# Mutating an antibody Fv against a BolA family regulator

The target, a BolA family transcriptional regulator from the DPANN group: MKFTDQIKQKIELALPGAEVNVLDQSSEHQEHNPVGAHIEVQITYSGFAKKSLLEQHQMIYKILQEEMKEQIHALKIKSKIE

The starting antibody Fv: VH: QVQLVQSGAEVKKPGESVKVSCKASGYDFALYFMHWVRQAPGQGLEWMGWIYPGFGMTQYNEKFKGRVTITADKSTSTAYMELSSLRSEDTAVYYCARYERGLAYWGQGTTVTVSS VL: DIQMTQSPSSLSASVGDRVTITCKASQNISDFLAWYQQKPGKAPKLLISSASSLQSGVPSRFSGSGSGTDFTLTISSLQPEDFATYFCQQLFSTTLTFGQGTKVEIK

Folding the sequences together gives this model.
Amino acid sequence: MKFTDQIKQKIELALPGAEVNVLDQSSEHQEHNPVGAHIEVQITYSGFAKKSLLEQHQMIYKILQEEMKEQIHALKIKSKIE
Amino acid sequence: QVQLVQSGAEVKKPGESVKVSCKASGYDFALYFMHWVRQAPGQGLEWMGWIYPGFGMTQYNEKFKGRVTITADKSTSTAYMELSSLRSEDTAVYYCARYERGLAYWGQGTTVTVSS
Amino acid sequence: DIQMTQSPSSLSASVGDRVTITCKASQNISDFLAWYQQKPGKAPKLLISSASSLQSGVPSRFSGSGSGTDFTLTISSLQPEDFATYFCQQLFSTTLTFGQGTKVEIK
Repeated sequence: MKFTDQIKQKIELALPGAEVNVLDQSSEHQEHNPVGAHIEVQITYSGFAKKSLLEQHQMIYKILQEEMKEQIHALKIKSKIE
Repeated sequence: QVQLVQSGAEVKKPGESVKVSCKASGYDFALYFMHWVRQAPGQGLEWMGWIYPGFGMTQYNEKFKGRVTITADKSTSTAYMELSSLRSEDTAVYYCARYERGLAYWGQGTTVTVSS
Repeated sequence: DIQMTQSPSSLSASVGDRVTITCKASQNISDFLAWYQQKPGKAPKLLISSASSLQSGVPSRFSGSGSGTDFTLTISSLQPEDFATYFCQQLFSTTLTFGQGTKVEIK
């Protein structure tokens, strides 16, 4: 199972009903860090209602704590309520 | 009980750098954004940037880009803000504040005076 | 960059008066707005988040309203301890912006 699929499943499990797309952008930054992944998470989730953008990003950061230790070098989040 | 305790007042000359510390206690330091905000004498509040201590990820106010560096040490639960190439207009009280639903918790402030 | 404009810049009022402070955003920020109180020599104190959600321990005479671009902080019956400067702040983007402040003086 691809690393991006693992990330997607982990987020979907933590945030039921979220629409999640995970992109691996590591080839665009290979010279920067060839061992760590450059990941973009695109997420639409009604549970973000009444939460600021920083609160939404903080929720994703908390879910991916383990992956951020070694596997993710850079993380970009595009989050929307709907 | 959440507490943010900042380092003491500093007096600097133009061109020098200052590094203000903010020691956090009473919560999981790695999981919450830490912000830095300053206030010049008689002026309003000015946001400088944030750090997510868990990853060390930062974002800065464009006004300070190139002069401000925000860091965190998880082992001591301490955030730092370093401002370089100081000018007289950098004279201000510098605050750390923890983000939760807005800036709910604030340090006591650190006065930095830049004078020739 | 989202600009926040407060009005008035200052006001004087008597104990018991109803005080209204307004904050206008340069773009739609939904209800992602906070209000702070700051007394001389002290750090700001968060009063209201999400435009209208009162923080724990904040007196019920404080209330917030609005969404989109126009927001209001109301003190229903001004008390002597409410002498302070009040700031709004947008929480819509990952870069935060404060209004310039409103100084409230008690006669």

The site was mostly helical, running from the target's Leu53 to Met68, with Lys50, Lys51 and Ser52 in the preceding loop. Residues are numbered sequentially along each chain, without an antibody numbering scheme. Every structure and binding outcome here came from computation, and none from an experiment. Each variant was compared with its parent sequence, the best design up to that point.

## Heavy-chain Phe33→Trp and Arg101→Gly

Phe33, in CDR-H1, lay against the target's Leu54, Gln58 and Tyr61, with a backbone hydrogen bond to Gln58. Arg101, in CDR-H3, grazed the target's Glu55.

This form was predicted to perform far worse than the parent sequence, which stayed. It could not be placed reliably. Tryptophan may have crowded the site, or glycine loosened the loop.

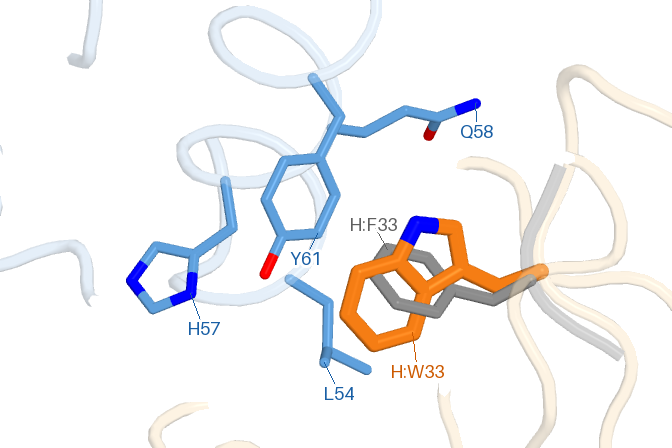
Heavy-chain Phe33→Trp near Leu54, Gln58 and Tyr61, with the old side chain gray, the new one orange and target residues blue. Each close-up shows one of several predicted models, with close polar atoms joined by dashes; some don't hold up in repeat predictions, and the text doesn't count them.

## Heavy-chain Glu100→Tyr and light-chain Phe32→Tyr

Glu100 only brushed the target's Glu55, while Phe32, in CDR-L1, covered the target's Lys50, Lys51 and Ser52.

For this pair, predicted binding was much lower, and both were dropped. With no trustworthy model of the complex, neither tyrosine could be singled out.

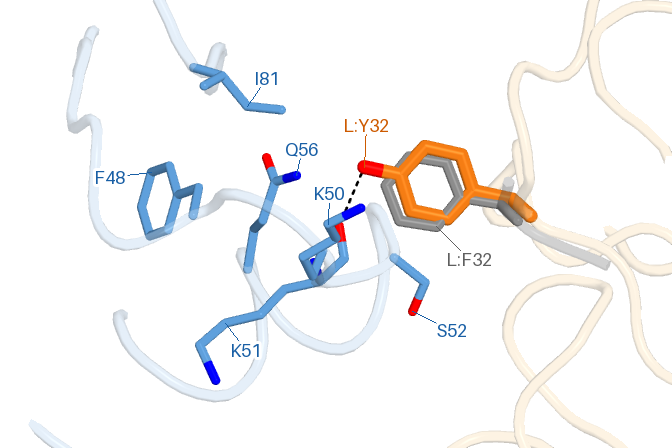
Light-chain Phe32→Tyr beside the target's Lys50, Lys51 and Ser52.

## Heavy-chain Tyr52→Ile and Met57→Trp

Both CDR-H2 residues rested on the target's Tyr61, and Tyr52 also hydrogen-bonded to Gln65.

Computed binding was weaker, so the parent sequence stood. Both replacements still touched Tyr61, and Trp57 reached the target's Ala74 and Leu75. However, the Gln65 bond disappeared, as did heavy-chain Phe33's contacts with Gln58. Those losses perhaps outweighed the new contacts here and elsewhere.

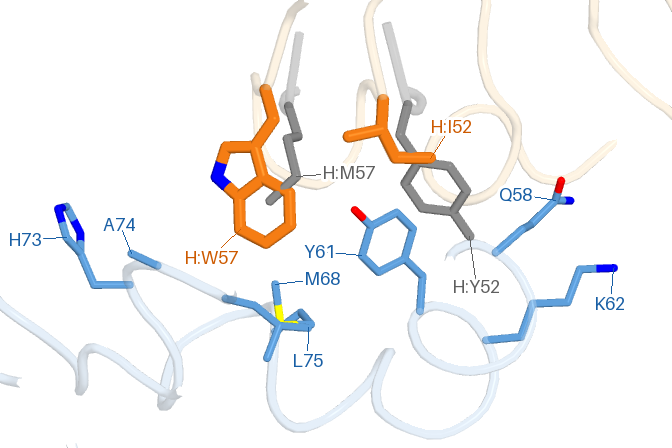
Heavy-chain Tyr52→Ile and Met57→Trp around the target's Tyr61, Ala74 and Leu75.

## Heavy-chain Phe55→Gln and light-chain Phe92→Val

Phe55, in CDR-H2, sat against the target's Tyr61, Gln65 and Met68. Phe92, in CDR-L3, skimmed the target's Leu53.

With both mutations present, the binder's hold was expected to loosen, and neither was kept. The binding geometry was uncertain. Polar glutamine might suit the Tyr61 and Met68 surface poorly, though valine could also have contributed.

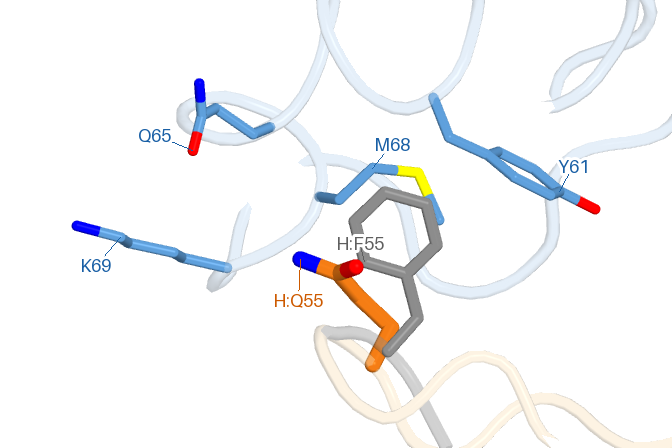
Heavy-chain Phe55→Gln near the target's Tyr61, Gln65 and Met68.

## Heavy-chain Met57→Arg and Arg101→Glu

Met57 leaned on the target's Tyr61, and Arg101 lay at the fringe of Glu55.

Together, these mutations improved predicted binding and gave a new parent sequence. Arg57 kept the Tyr61 packing and added a hydrogen bond to it, while heavy-chain Tyr52 settled against Gln65. These gains may have offset Glu101's like charge near Glu55 and the loss of light-chain Asp31's salt bridge to the target's Lys50. Neither mutation was tested alone.

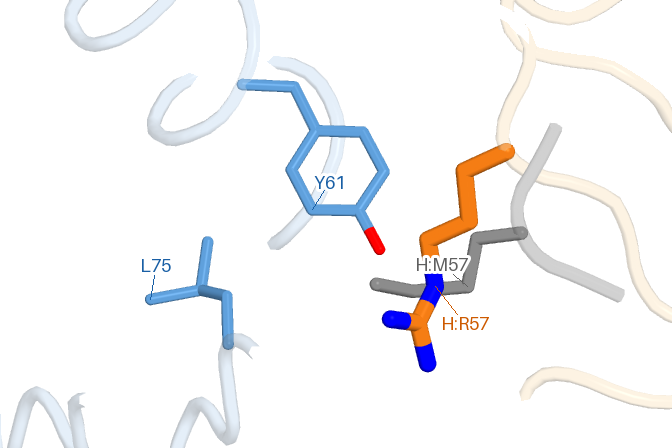
Heavy-chain Met57→Arg beside the target's Tyr61 and Leu75.

## Heavy-chain Leu31→Asn

Leu31, in CDR-H1, rested against the target's Lys62 and Gln65.

The asparagine form performed worse than the parent sequence in the prediction and was set aside. Asn31 still touched Lys62 but traded packing on Gln65 for a hydrogen bond, an exchange that apparently did not pay in this background.

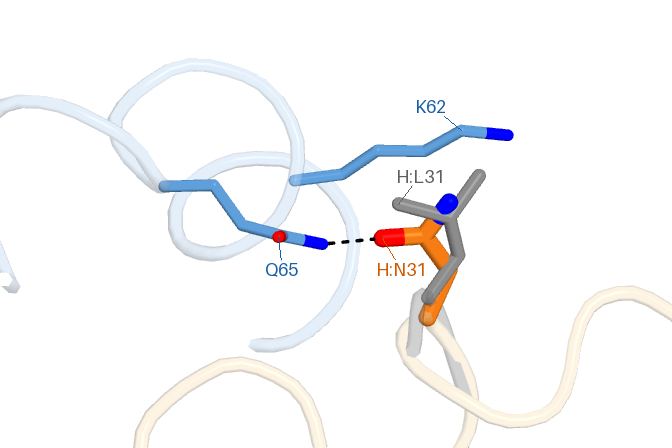
Heavy-chain Leu31→Asn next to the target's Lys62 and Gln65.

## Heavy-chain Tyr52→Gly and Phe55→Val

Tyr52 contacted the target's Tyr61 and hydrogen-bonded to Gln65, while Phe55 covered Tyr61 and Met68.

Modelled binding fell sharply, and the pair was discarded. No dependable placement emerged. Removing both rings probably took away much of CDR-H2's contact with the helix.

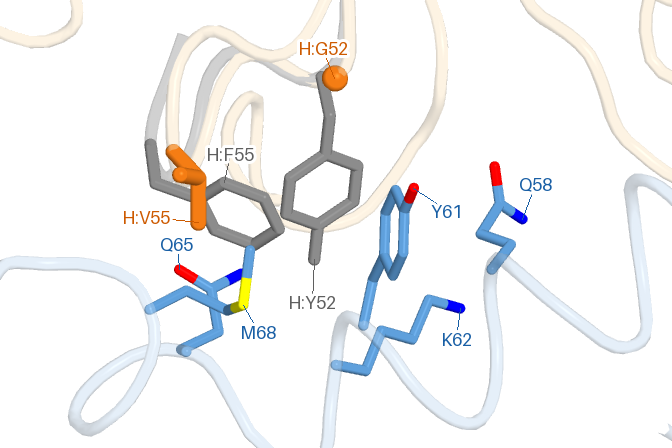
Heavy-chain Tyr52→Gly and Phe55→Val, laid onto the parent's pose, near the target's Tyr61, Gln65 and Met68.

## Heavy-chain Leu31→Met

Here methionine replaced the leucine lying against the target's Lys62 and Gln65.

The computation gave weaker binding, so leucine remained. Met31 touched the same residues, leaving the decline unexplained by contacts.

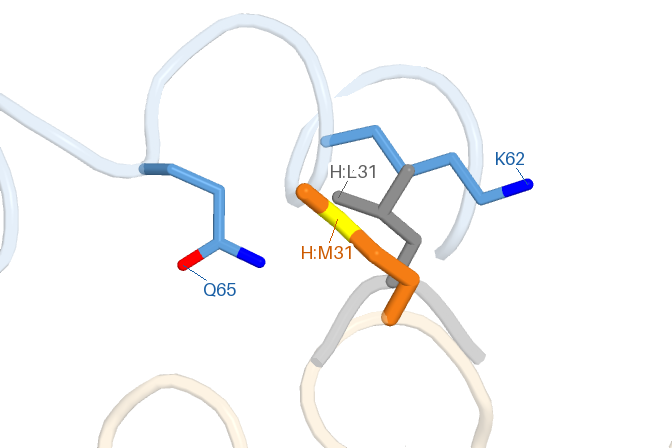
Heavy-chain Leu31→Met beside the target's Lys62 and Gln65.

## Heavy-chain Phe33→Asn and light-chain Leu96→Ile

Phe33 nestled among the target's Leu54, Gln58 and Tyr61. Leu96, in CDR-L3, just reached Leu54.

With these mutations, the hold was predicted to loosen greatly, and the parent sequence stayed. The complex could not be modelled with confidence. Both replacements of Phe33 had now fared badly, suggesting a close fit for its ring, although each came with another mutation.

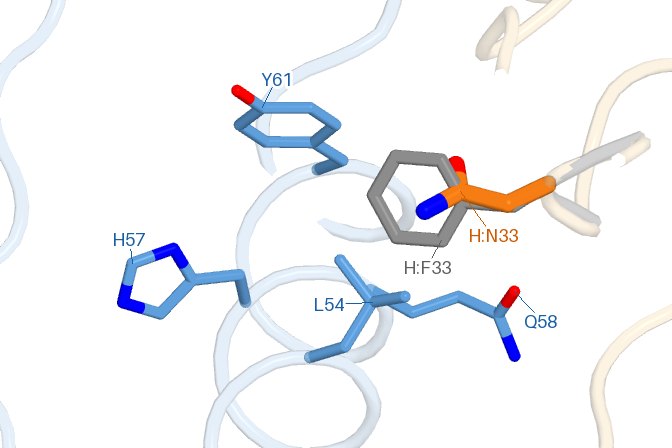
Heavy-chain Phe33→Asn, laid onto the parent's pose, among the target's Leu54, Gln58 and Tyr61.

## Light-chain Leu96→Arg

This time Leu96, with its marginal contact to the target's Leu54, was changed alone.

Arginine was a large setback for predicted binding and was not retained. Its placement was unreliable, but a long, charged side chain plausibly fitted badly beside the hydrophobic Leu54.

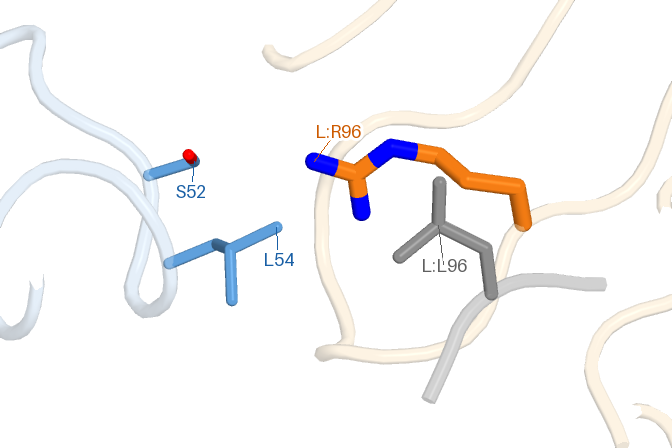
Light-chain Leu96→Arg near the target's Ser52 and Leu54.

## Heavy-chain Tyr52→Phe

This mutation removed only the hydroxyl from Tyr52, which touched the target's Tyr61 and hydrogen-bonded to Gln65.

The phenylalanine form was predicted to perform worse, so tyrosine stayed. Phe52 kept Tyr61 but lost Gln65, as did heavy-chain Leu31. The hydroxyl therefore seemed to matter, consistent with the isoleucine and glycine variants, which also lacked it.

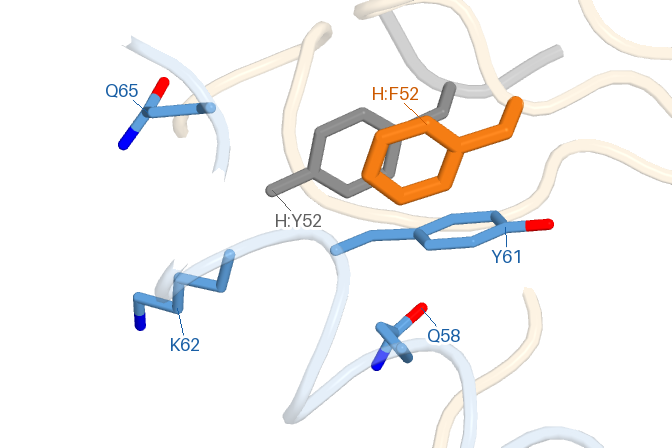
Heavy-chain Tyr52→Phe near the target's Tyr61 and Gln65.

## Light-chain Thr94→Ser

Thr94, in CDR-L3, pressed against the target's Leu53 and Leu54.

For serine, computed binding was lower, and threonine was retained. Ser94 hardly reached either leucine, suggesting that threonine's methyl group supplied useful hydrophobic contact.

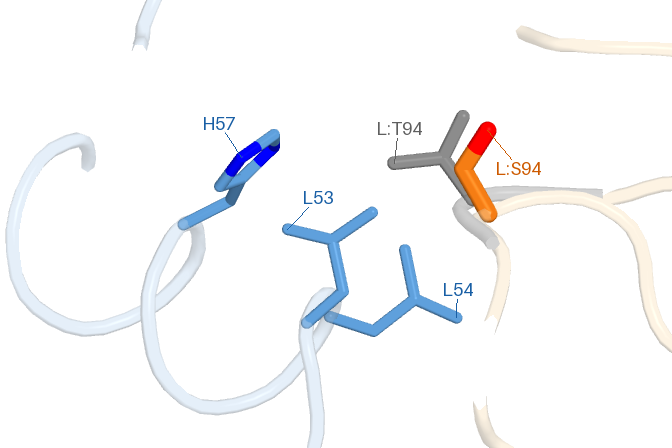
Light-chain Thr94→Ser beside the target's Leu53 and Leu54.

## Heavy-chain Tyr99→Glu

Tyr99, in CDR-H3, hydrogen-bonded to the target's Ser52 and lay against Leu54 and Glu55.

Computed binding was tighter, and this variant became the parent sequence. Glu99 kept the Ser52 bond and the Glu55 contact, despite their like charges. Heavy-chain Glu101 exchanged its own charge conflict with Glu55 for a backbone hydrogen bond. Light-chain Phe32 left the target's Lys51 and Ser52, while light-chain Leu91 met Ser52 and bonded backbone to backbone with Leu53. The benefit probably came from this reseating of the loops.

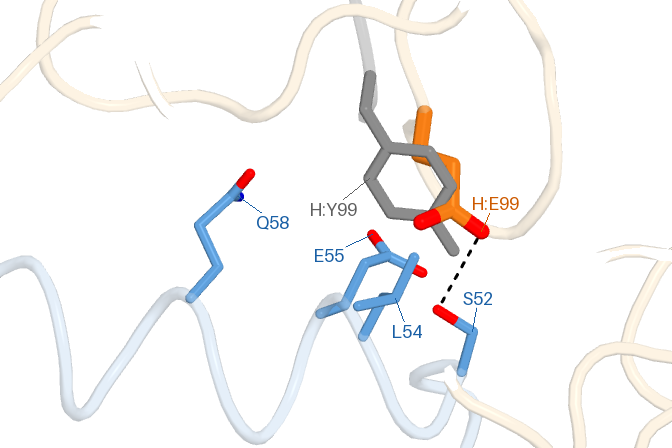
Heavy-chain Tyr99→Glu among the target's Ser52, Leu54 and Glu55.

## Light-chain Ser93→Asn

Ser93, in CDR-L3, made only glancing contact with the target's Leu53 and Leu54.

With asparagine present, the hold was expected to loosen, so serine stayed. Asn93 brushed only Leu53. Light-chain Phe32 regained the target's Ser52, and light-chain Ser50 bonded to the target's Lys50 backbone, so the contacts offered no clear explanation.

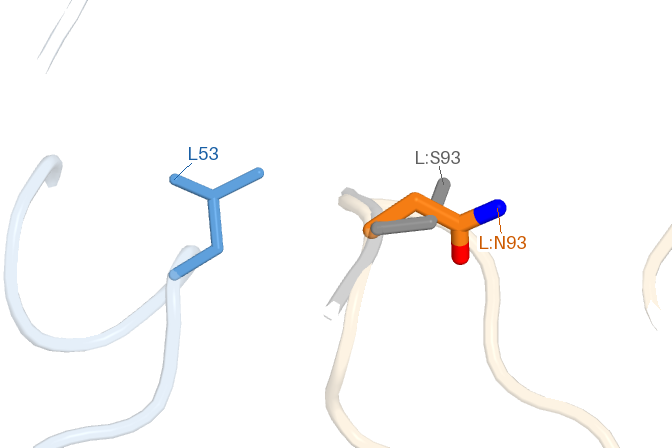
Light-chain Ser93→Asn next to the target's Leu53.

## Heavy-chain Leu31→Asn with Glu99 in place

Leu31 still rested on the target's Lys62 and Gln65, but the parent sequence now carried heavy-chain Glu99.

Introduced here, asparagine improved predicted binding and was carried forward. As before, it touched Lys62 and hydrogen-bonded to Gln65, and this time light-chain Phe32 also regained the target's Ser52. The same local contacts had thus accompanied opposite outcomes, perhaps because Glu99 had altered how the antibody sat.

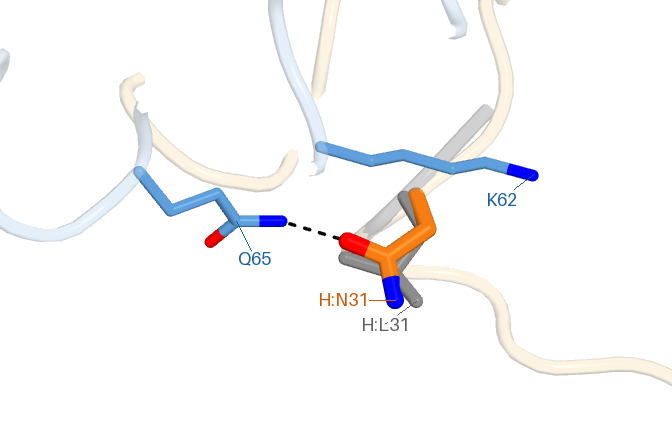
Heavy-chain Leu31→Asn in the Glu99 background, beside the target's Lys62 and Gln65.

## Heavy-chain Tyr32→Phe and Glu100→Gln

Tyr32, in CDR-H1, lay against the target's Gln58 and Lys62, hydrogen-bonding to the lysine. Glu100 grazed the target's Glu55.

This form was predicted to perform far worse than the parent sequence, and both mutations were dropped. Phe32 retained only Gln58, while Gln100 stayed peripheral. Heavy-chain Glu99 shifted its packing from Glu55 to Leu54, and heavy-chain Glu101 again brought its charge near Glu55. Losing the Lys62 bond was a plausible cause, though the mutations were never separated.

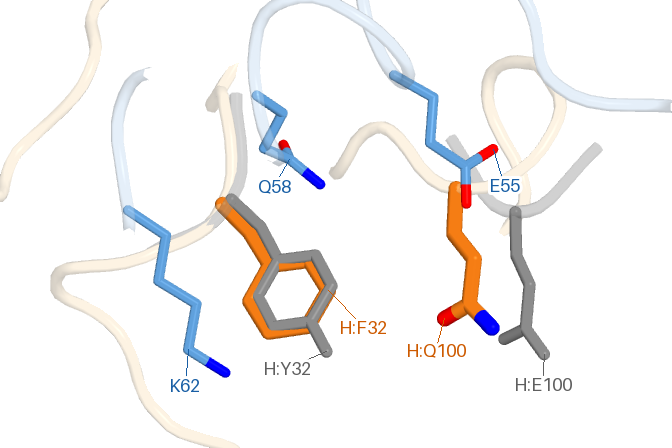
Heavy-chain Tyr32→Phe and Glu100→Gln near the target's Glu55, Gln58 and Lys62.

## The resulting design and the target's preferences

The best design carried heavy-chain Leu31→Asn, Met57→Arg, Tyr99→Glu and Arg101→Glu, with the light chain unchanged. It was predicted to bind far better than the starting Fv, with a confidently modelled interface.

Its sequence: VH: QVQLVQSGAEVKKPGESVKVSCKASGYDFANYFMHWVRQAPGQGLEWMGWIYPGFGRTQYNEKFKGRVTITADKSTSTAYMELSSLRSEDTAVYYCAREEEGLAYWGQGTTVTVSS VL: DIQMTQSPSSLSASVGDRVTITCKASQNISDFLAWYQQKPGKAPKLLISSASSLQSGVPSRFSGSGSGTDFTLTISSLQPEDFATYFCQQLFSTTLTFGQGTKVEIK

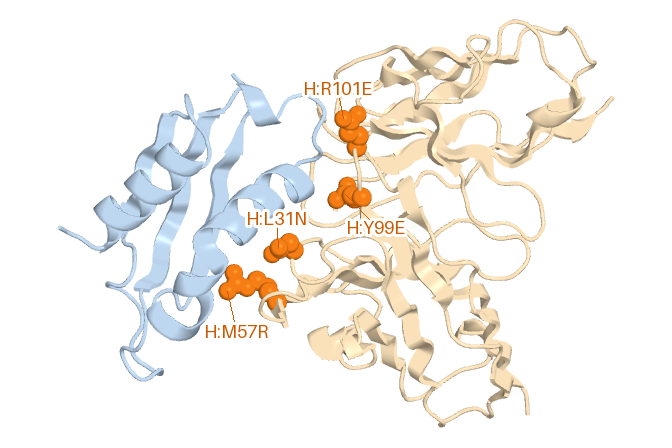
The final complex, with the target pale blue, the binder pale orange and the side chains that differ from the start as orange spheres.

The predictions favored aromatic cover for the target's Leu54, Tyr61 and Met68, supplied by heavy-chain Phe33, Trp50, Tyr52 and Phe55. They also favored polar partners along the helix: heavy-chain Tyr52's hydroxyl for Gln65 and, less certainly, heavy-chain Tyr32's for Lys62. Heavy-chain Asn31 helped only once Glu99 was present.

Near the target's Ser52 and Glu55, heavy-chain Glu99 was preferred to tyrosine despite its charge. Heavy-chain Arg57 and Glu101 were supported only as a pair, and Arg57 ended up packing against Tyr61 without its earlier hydrogen bond. Beside the target's Leu54, the models favored light-chain Thr94 with its methyl group.

The changes to avoid, on these predictions, were removing the CDR-H2 rings or heavy-chain Tyr52's hydroxyl, placing arginine at light-chain position 96 and, probably, resizing heavy-chain Phe33.